The target was a bacterial 8-oxo-dGTP diphosphatase.

Target sequence: MRRAEVYRFGLTNFRVVNAFLENAEGKLWIPRRTAEKKLIPLGLDTSMGGHVKSGETYEEAFARELQEELGLELMNVNWNEIGYLSPHMDGVTAFMKVYRIEMDSTPPYNRHDFIEAFWLTPKEIRKKLNEGDCGKDDLSRLLDRFYGD

Starting minibinder: SSEEEEEYRREARKALKKMRKVFEKFEEKSDAGEKVSGLALKLLSMMKELSRKFPDDPEAAALSAEVYEAIK

Structure prediction before any mutation:
Amino acid sequence: MRRAEVYRFGLTNFRVVNAFLENAEGKLWIPRRTAEKKLIPLGLDTSMGGHVKSGETYEEAFARELQEELGLELMNVNWNEIGYLSPHMDGVTAFMKVYRIEMDSTPPYNRHDFIEAFWLTPKEIRKKLNEGDCGKDDLSRLLDRFYGD
Amino acid sequence: SSEEEEEYRREARKALKKMRKVFEKFEEKSDAGEKVSGLALKLLSMMKELSRKFPDDPEAAALSAEVYEAIK
């Protein structure tokens, strides 16, 4: 399968999903990874993210990760896809779909994944990253793409 | 051309072999309770390059998925 066809179909690609929870005030729910994480321990992350398993669609992975990390059922939340990104076009780590969830309350998040979280505007997130917090690798790029000032 | 495809596959095999060696080191240190954050970042960088250079290689996708689950 040629590279262009791989982008269209995504059949053999390493694929991930990411999401942002956004409240009515325009703040994003931004968790801090636990100290036990191998990658970027104690760093800031997107609201939810994970690998799309073989045989899953992006939406199936989104629903599964939403339940696993945030304790939420996809059928009970207002959501939409906000973008599709690729390593070639966008410099991200994997082929990915990015989702937005409208939500005003803190989800019952998995304490094995996150130790704390904040409701922050995109500007406030950038400030934390500039003042010494580390971000998971695609966080800044996704903020710039979808929540640029 | 078939020469370009053979070189592509050879380069993919080489990249996969390199990443497997780093992943084995990560696993050894992780099992020993040692710090692995530097190796995790190195592996993430290698996965990014595999996705860029070899997007249609199913073995690259499979290894990347395995590594991602271990380092996340």

All structures and binding changes here were computed with a model, and none was measured.

## Design 1: S64V

In the starting binder, the first reference, Ser64 of helix 3 lay against the target's Phe14. Engineered into it, S64V was predicted to loosen binding. Valine still met Phe14, but several binder contacts with the target's Lys38 and Leu39 were lost, so the branched side chain may have shifted the binder.

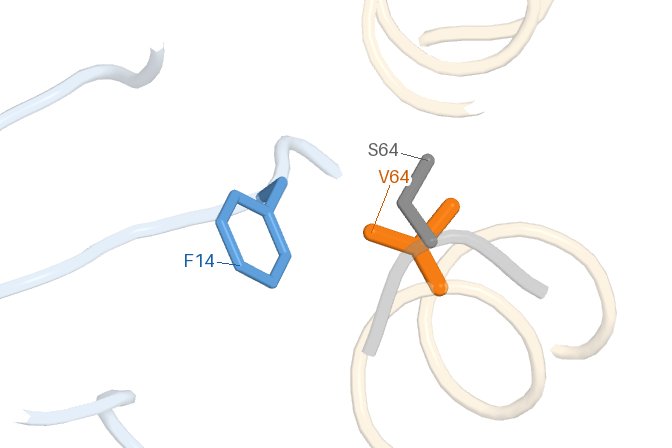
S64V beside the target's Phe14, with the old side chain gray, the new one orange and target residues blue. Only one of the repeated predictions is pictured each time, with dashes for its possible hydrogen bonds; the text counts only contacts that most of the models share.

## Design 2: F26Q, V36Y, S51V

The binder's Phe26 and Val36 rested on the target's Lys38, and Ser51 on its Pro87. This variant was expected to bind much more weakly than the reference. The model could not place it reliably, leaving no contacts to interpret.

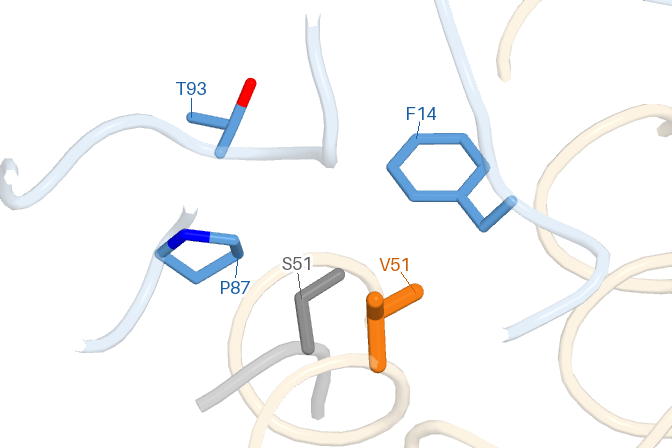
S51V with the target's Phe14, Pro87 and Thr93.

## Design 3: L41Y, K53R, A70G

Leu41 in helix 2 covered the target's Leu39 and Ile40, while Lys53 and Ala70 only grazed the target. With these swaps, predicted affinity decreased. Tyr41 kept only Ile40, and the binder's Ser37 lost its hydrogen bond to the target's Lys38 backbone. Glycine may also have weakened helix 3.

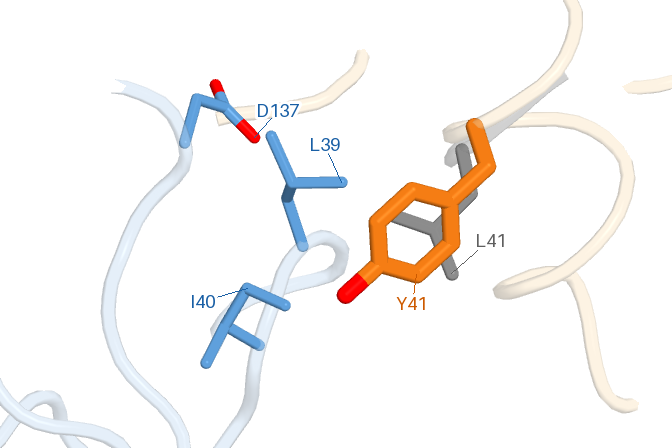
L41Y with the target's Leu39, Ile40 and Asp137.

## Design 4: A65S

Ala65 in helix 3 sat against the target's His51. Carrying A65S, the modelled complex appeared as stable as the reference, which was retained. Serine only brushed His51, but the binder's Glu69 now reached it, perhaps compensating.

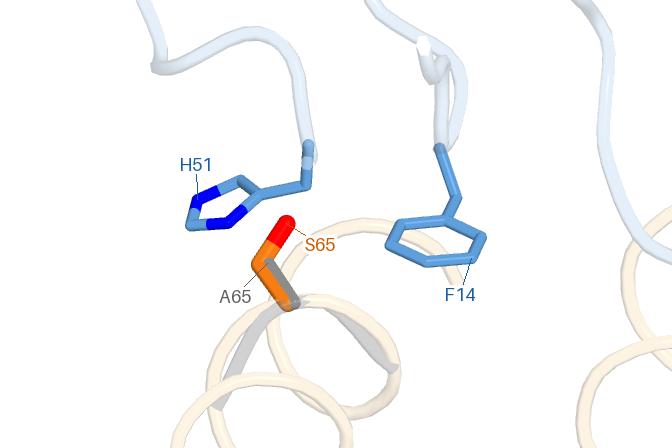
A65S with the target's Phe14 and His51.

## Design 5: M47I

Met47 in helix 2 leaned on the target's Phe14. For the binder carrying M47I, predicted association was favored over the reference, and this design replaced it. Isoleucine kept Phe14, while the binder's Leu44 lost the target's Thr93. The contacts did not explain the gain, though a less flexible hydrophobic side chain may cost less to immobilize against the ring.

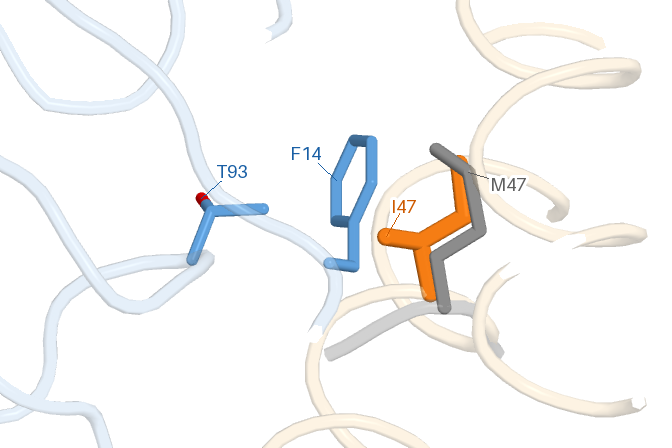
M47I with the target's Phe14 and Thr93.

## Design 6: L41W, K48L, R52L

Along helix 2, Leu41 touched the target's Leu39 and Ile40, Lys48 met its Thr93 near the like-charged Arg141, and Arg52 contacted its His88, including through a backbone hydrogen bond. Once these swaps were in, predicted affinity was much lower. Trp41 kept both partners and the new leucines reached the target's Pro87, but the bond to His88 disappeared, as did one from the binder's Ser51 to the target's Thr93 backbone. Added hydrophobic contact apparently could not replace these polar links.

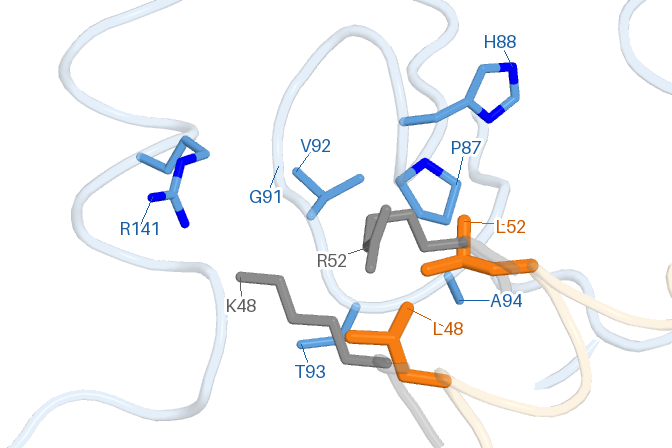
K48L and R52L near the target's Pro87, His88, Thr93 and Arg141.

## Design 7: E4A, L44Y, D56G

Glu4 had no stable target contact, Leu44 touched the target's Leu39 and Asp137, and Asp56, in the loop before helix 3, skimmed its Val6, Thr12 and Asn13. Together the swaps were predicted to tighten binding, and all were carried into the new reference. Ala4 remained uninvolved, Tyr44 added the target's Thr93, and the Gly56 backbone hydrogen-bonded to its Asn13. The ring's longer reach and glycine's backbone freedom could each have helped, but neither was tested alone.

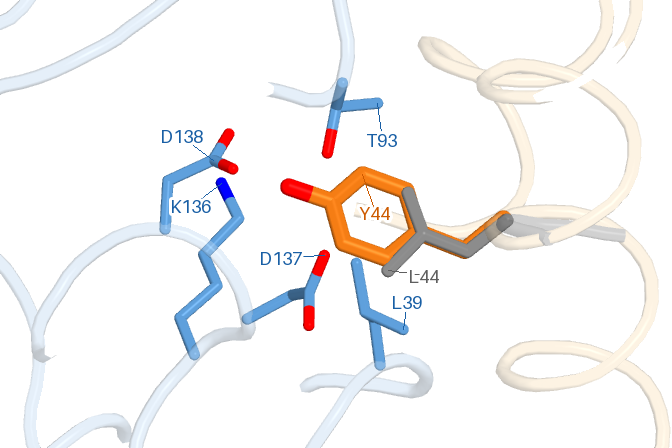
L44Y with the target's Leu39, Thr93 and Asp137.

## Design 8: Y44D, I47Q, A61M

Tyr44 spanned the target's Leu39, Thr93 and Asp137, Ile47 met its Phe14, and Ala61 touched its Thr12 and Asn13. The variant was expected to bind far more weakly than the reference. Asp44 lost Thr93 and brought a negative charge near Asp137, Gln47 hardly reached Phe14, and Met61 kept only Asn13. Repulsion and lost hydrophobic packing were both plausible causes.

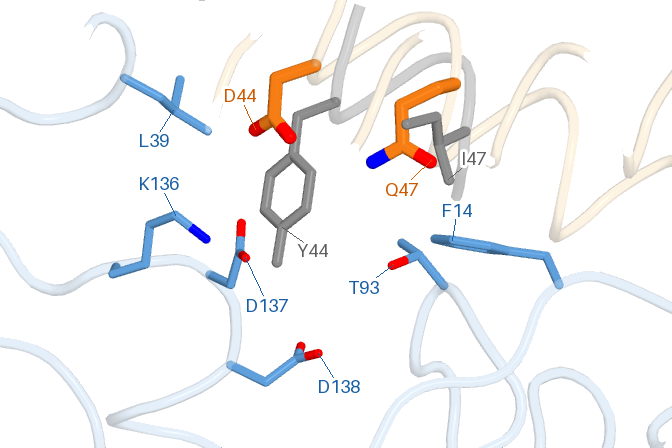
Y44D and I47Q with the target's Phe14, Leu39, Thr93 and Asp137.

## Design 9: E5D, L41V, R52D

Glu5 formed a salt bridge with the target's Arg2, Leu41 covered its Leu39 and Ile40, and Arg52 lay on its Pro87 and His88. With these swaps, predicted affinity stayed about level, and the reference stood. The shorter side chains lost or loosened all those contacts, which suggested they contributed little.

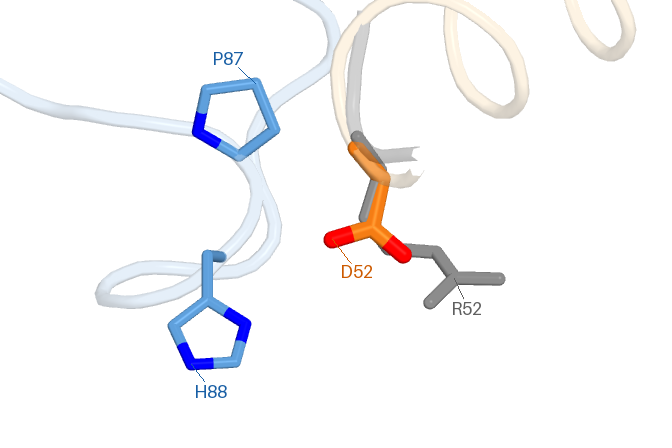
R52D with the target's Pro87 and His88.

## Design 10: G56L, D57L, P58L

Gly56 made its backbone bond to the target's Asn13, while Asp57 and Pro58 grazed its Thr12. Carrying three leucines here, the modelled complex appeared far less stable than the reference. Leu56 and Leu58 found the target's Tyr7 and Val6, but the Asn13 bond was gone. Removing glycine and proline probably reshaped the turn into helix 3.

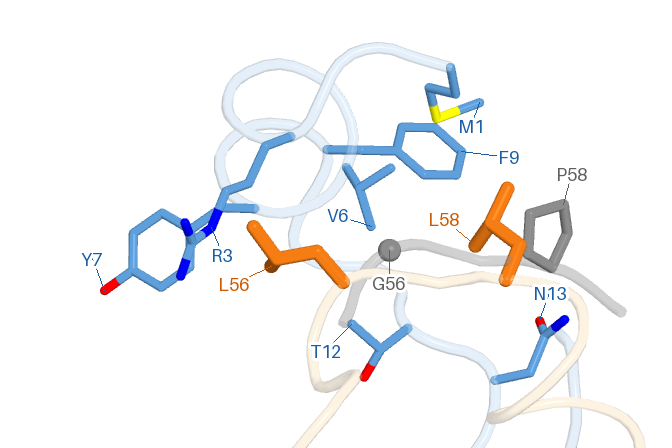
G56L and P58L near the target's Val6, Tyr7, Thr12 and Asn13.

## Design 11: S37D, S64D, Y68I

Ser37 touched the target's Pro41 and Ser64 its Phe14, while Tyr68 packed against its Phe14 and His51 and hydrogen-bonded to its Lys136. For this binder, predicted association was strongly disfavored relative to the reference. No reliable bound arrangement emerged. A charge beside Phe14 or the loss of tyrosine's ring and hydroxyl might have been responsible.

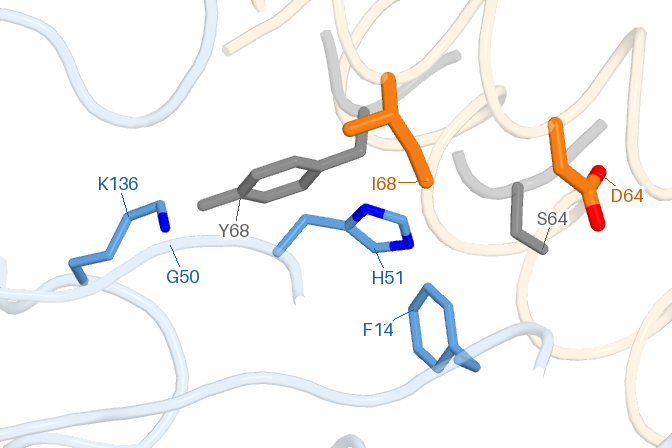
Y68I and S64D with the target's Phe14, His51 and Lys136.

## Design 12: S51I

Ser51 in helix 2 sat against the target's Pro87 and hydrogen-bonded to its Thr93 backbone. Once S51I was in, predicted affinity was much lower. Isoleucine met the target's Phe14 and Phe95 instead, and the binder's Gly56 lost its bond to the target's Asn13. The site seemed to need a small hydroxyl side chain, consistent with the poor prediction for the design containing S51V.

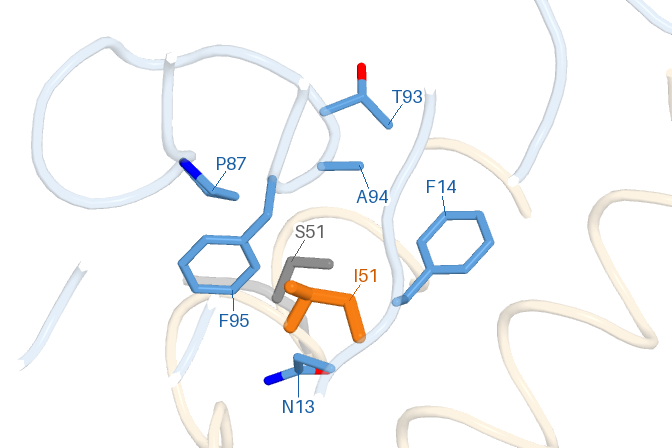
S51I with the target's Phe14, Pro87, Thr93 and Phe95.

## Design 13: R9E, P55L, I71Y

Arg9 had no lasting target contact, Pro55 lay on the target's Phe95, and Ile71 shared a backbone hydrogen bond with its Leu39. These swaps were predicted to loosen binding. Glu9 gained a salt bridge to the target's Arg3 and Leu55 kept Phe95, but Tyr71 merely packed against Leu39. The binder's Lys48 and Tyr68 also lost hydrogen bonds to the target's Gly91 and Lys136, and these losses may have outweighed the bridge.

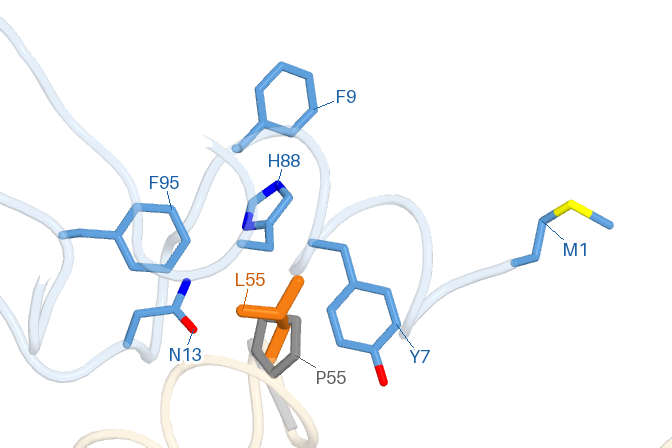
P55L near the target's Asn13, His88 and Phe95.

## Design 14: R52A, P55N, I71M

Arg52 touched the target's Pro87 and His88, Pro55 its Phe95, and Ile71 its Leu39 backbone. The variant was expected to bind more weakly than the reference. Ala52 lost His88, Asn55 kept Phe95, and Met71 made backbone bonds to the target's Lys38 and Leu39. The contacts offered no clear explanation, though losing proline may have relaxed the loop.

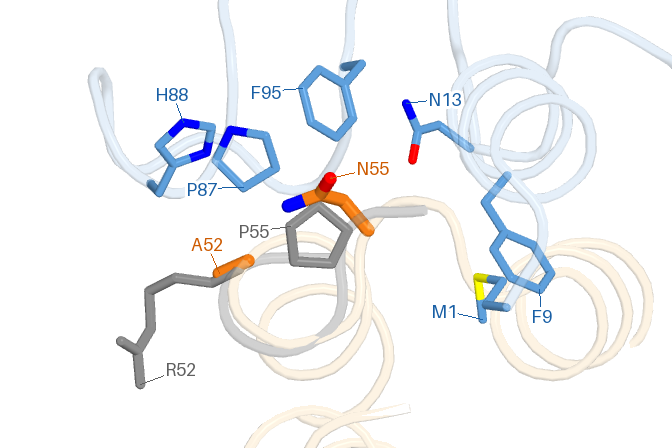
P55N and R52A near the target's Pro87, His88 and Phe95.

## Design 15: S30D

Ser30 in helix 1 just reached the target's Lys38. With S30D, predicted affinity stayed about the same, and the swap was not kept. Aspartate formed a salt bridge with Lys38, but competition from water may have cancelled the benefit.

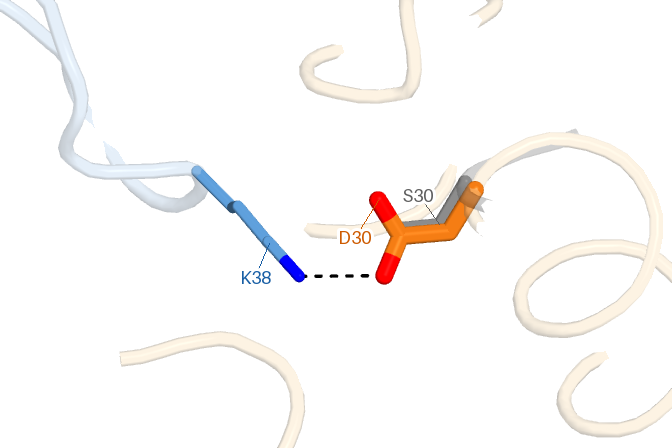
S30D with the target's Lys38.

## Design 16: R52I

Arg52 in helix 2 rested on the target's Pro87 and His88. Carrying R52I, the modelled complex appeared as stable as the reference, which stayed in place. Isoleucine kept both contacts, suggesting that the positive charge was dispensable.

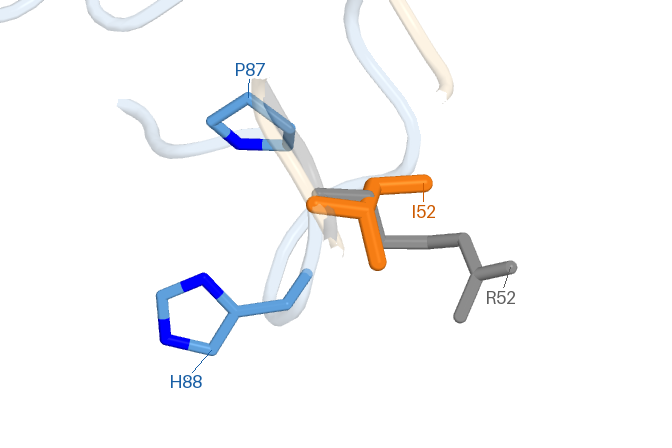
R52I with the target's Pro87 and His88.

## What the predictions favored

The best binder was design 7, combining M47I with E4A, L44Y and D56G. It had a confidently modelled interface and was predicted to bind far better than the start.

Final sequence: SSEAEEEYRREARKALKKMRKVFEKFEEKSDAGEKVSGLALKLYSMIKELSRKFPGDPEAAALSAEVYEAIK

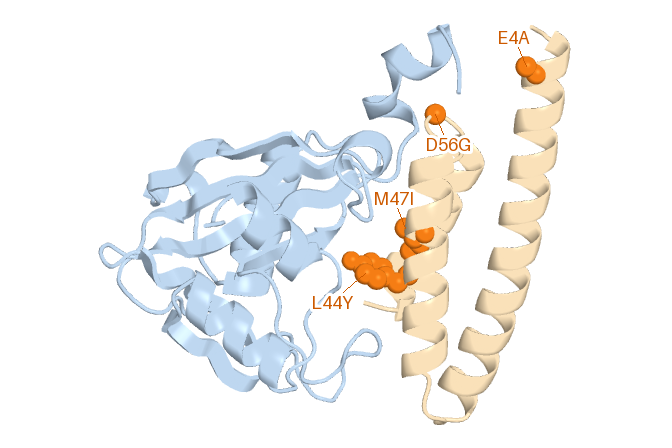
The final complex, with the target pale blue, the binder pale orange and the changed side chains as orange spheres.

Around the target's Phe14, the predictions favored isoleucine over methionine at binder position 47 and serine over valine at 64. Serine at 51, bonded to the target's Thr93 backbone, was strongly preferred to isoleucine. Evidence from combined swaps supported tyrosine at 44 across the target's Leu39, Thr93 and Asp137, tyrosine at 68 reaching its His51 and Lys136, and a Pro55–Gly56 loop meeting its Phe95 and Asn13.

Binder positions 30, 52 and 65 tolerated some change, and new salt bridges brought no evident predicted gain. The changes to avoid were branched side chains at 51 and 64 and, less certainly, negative charge near the target's Asp137, polar residues at 47, and hydrophobic swaps that sacrificed hydrogen bonds to the target's backbone.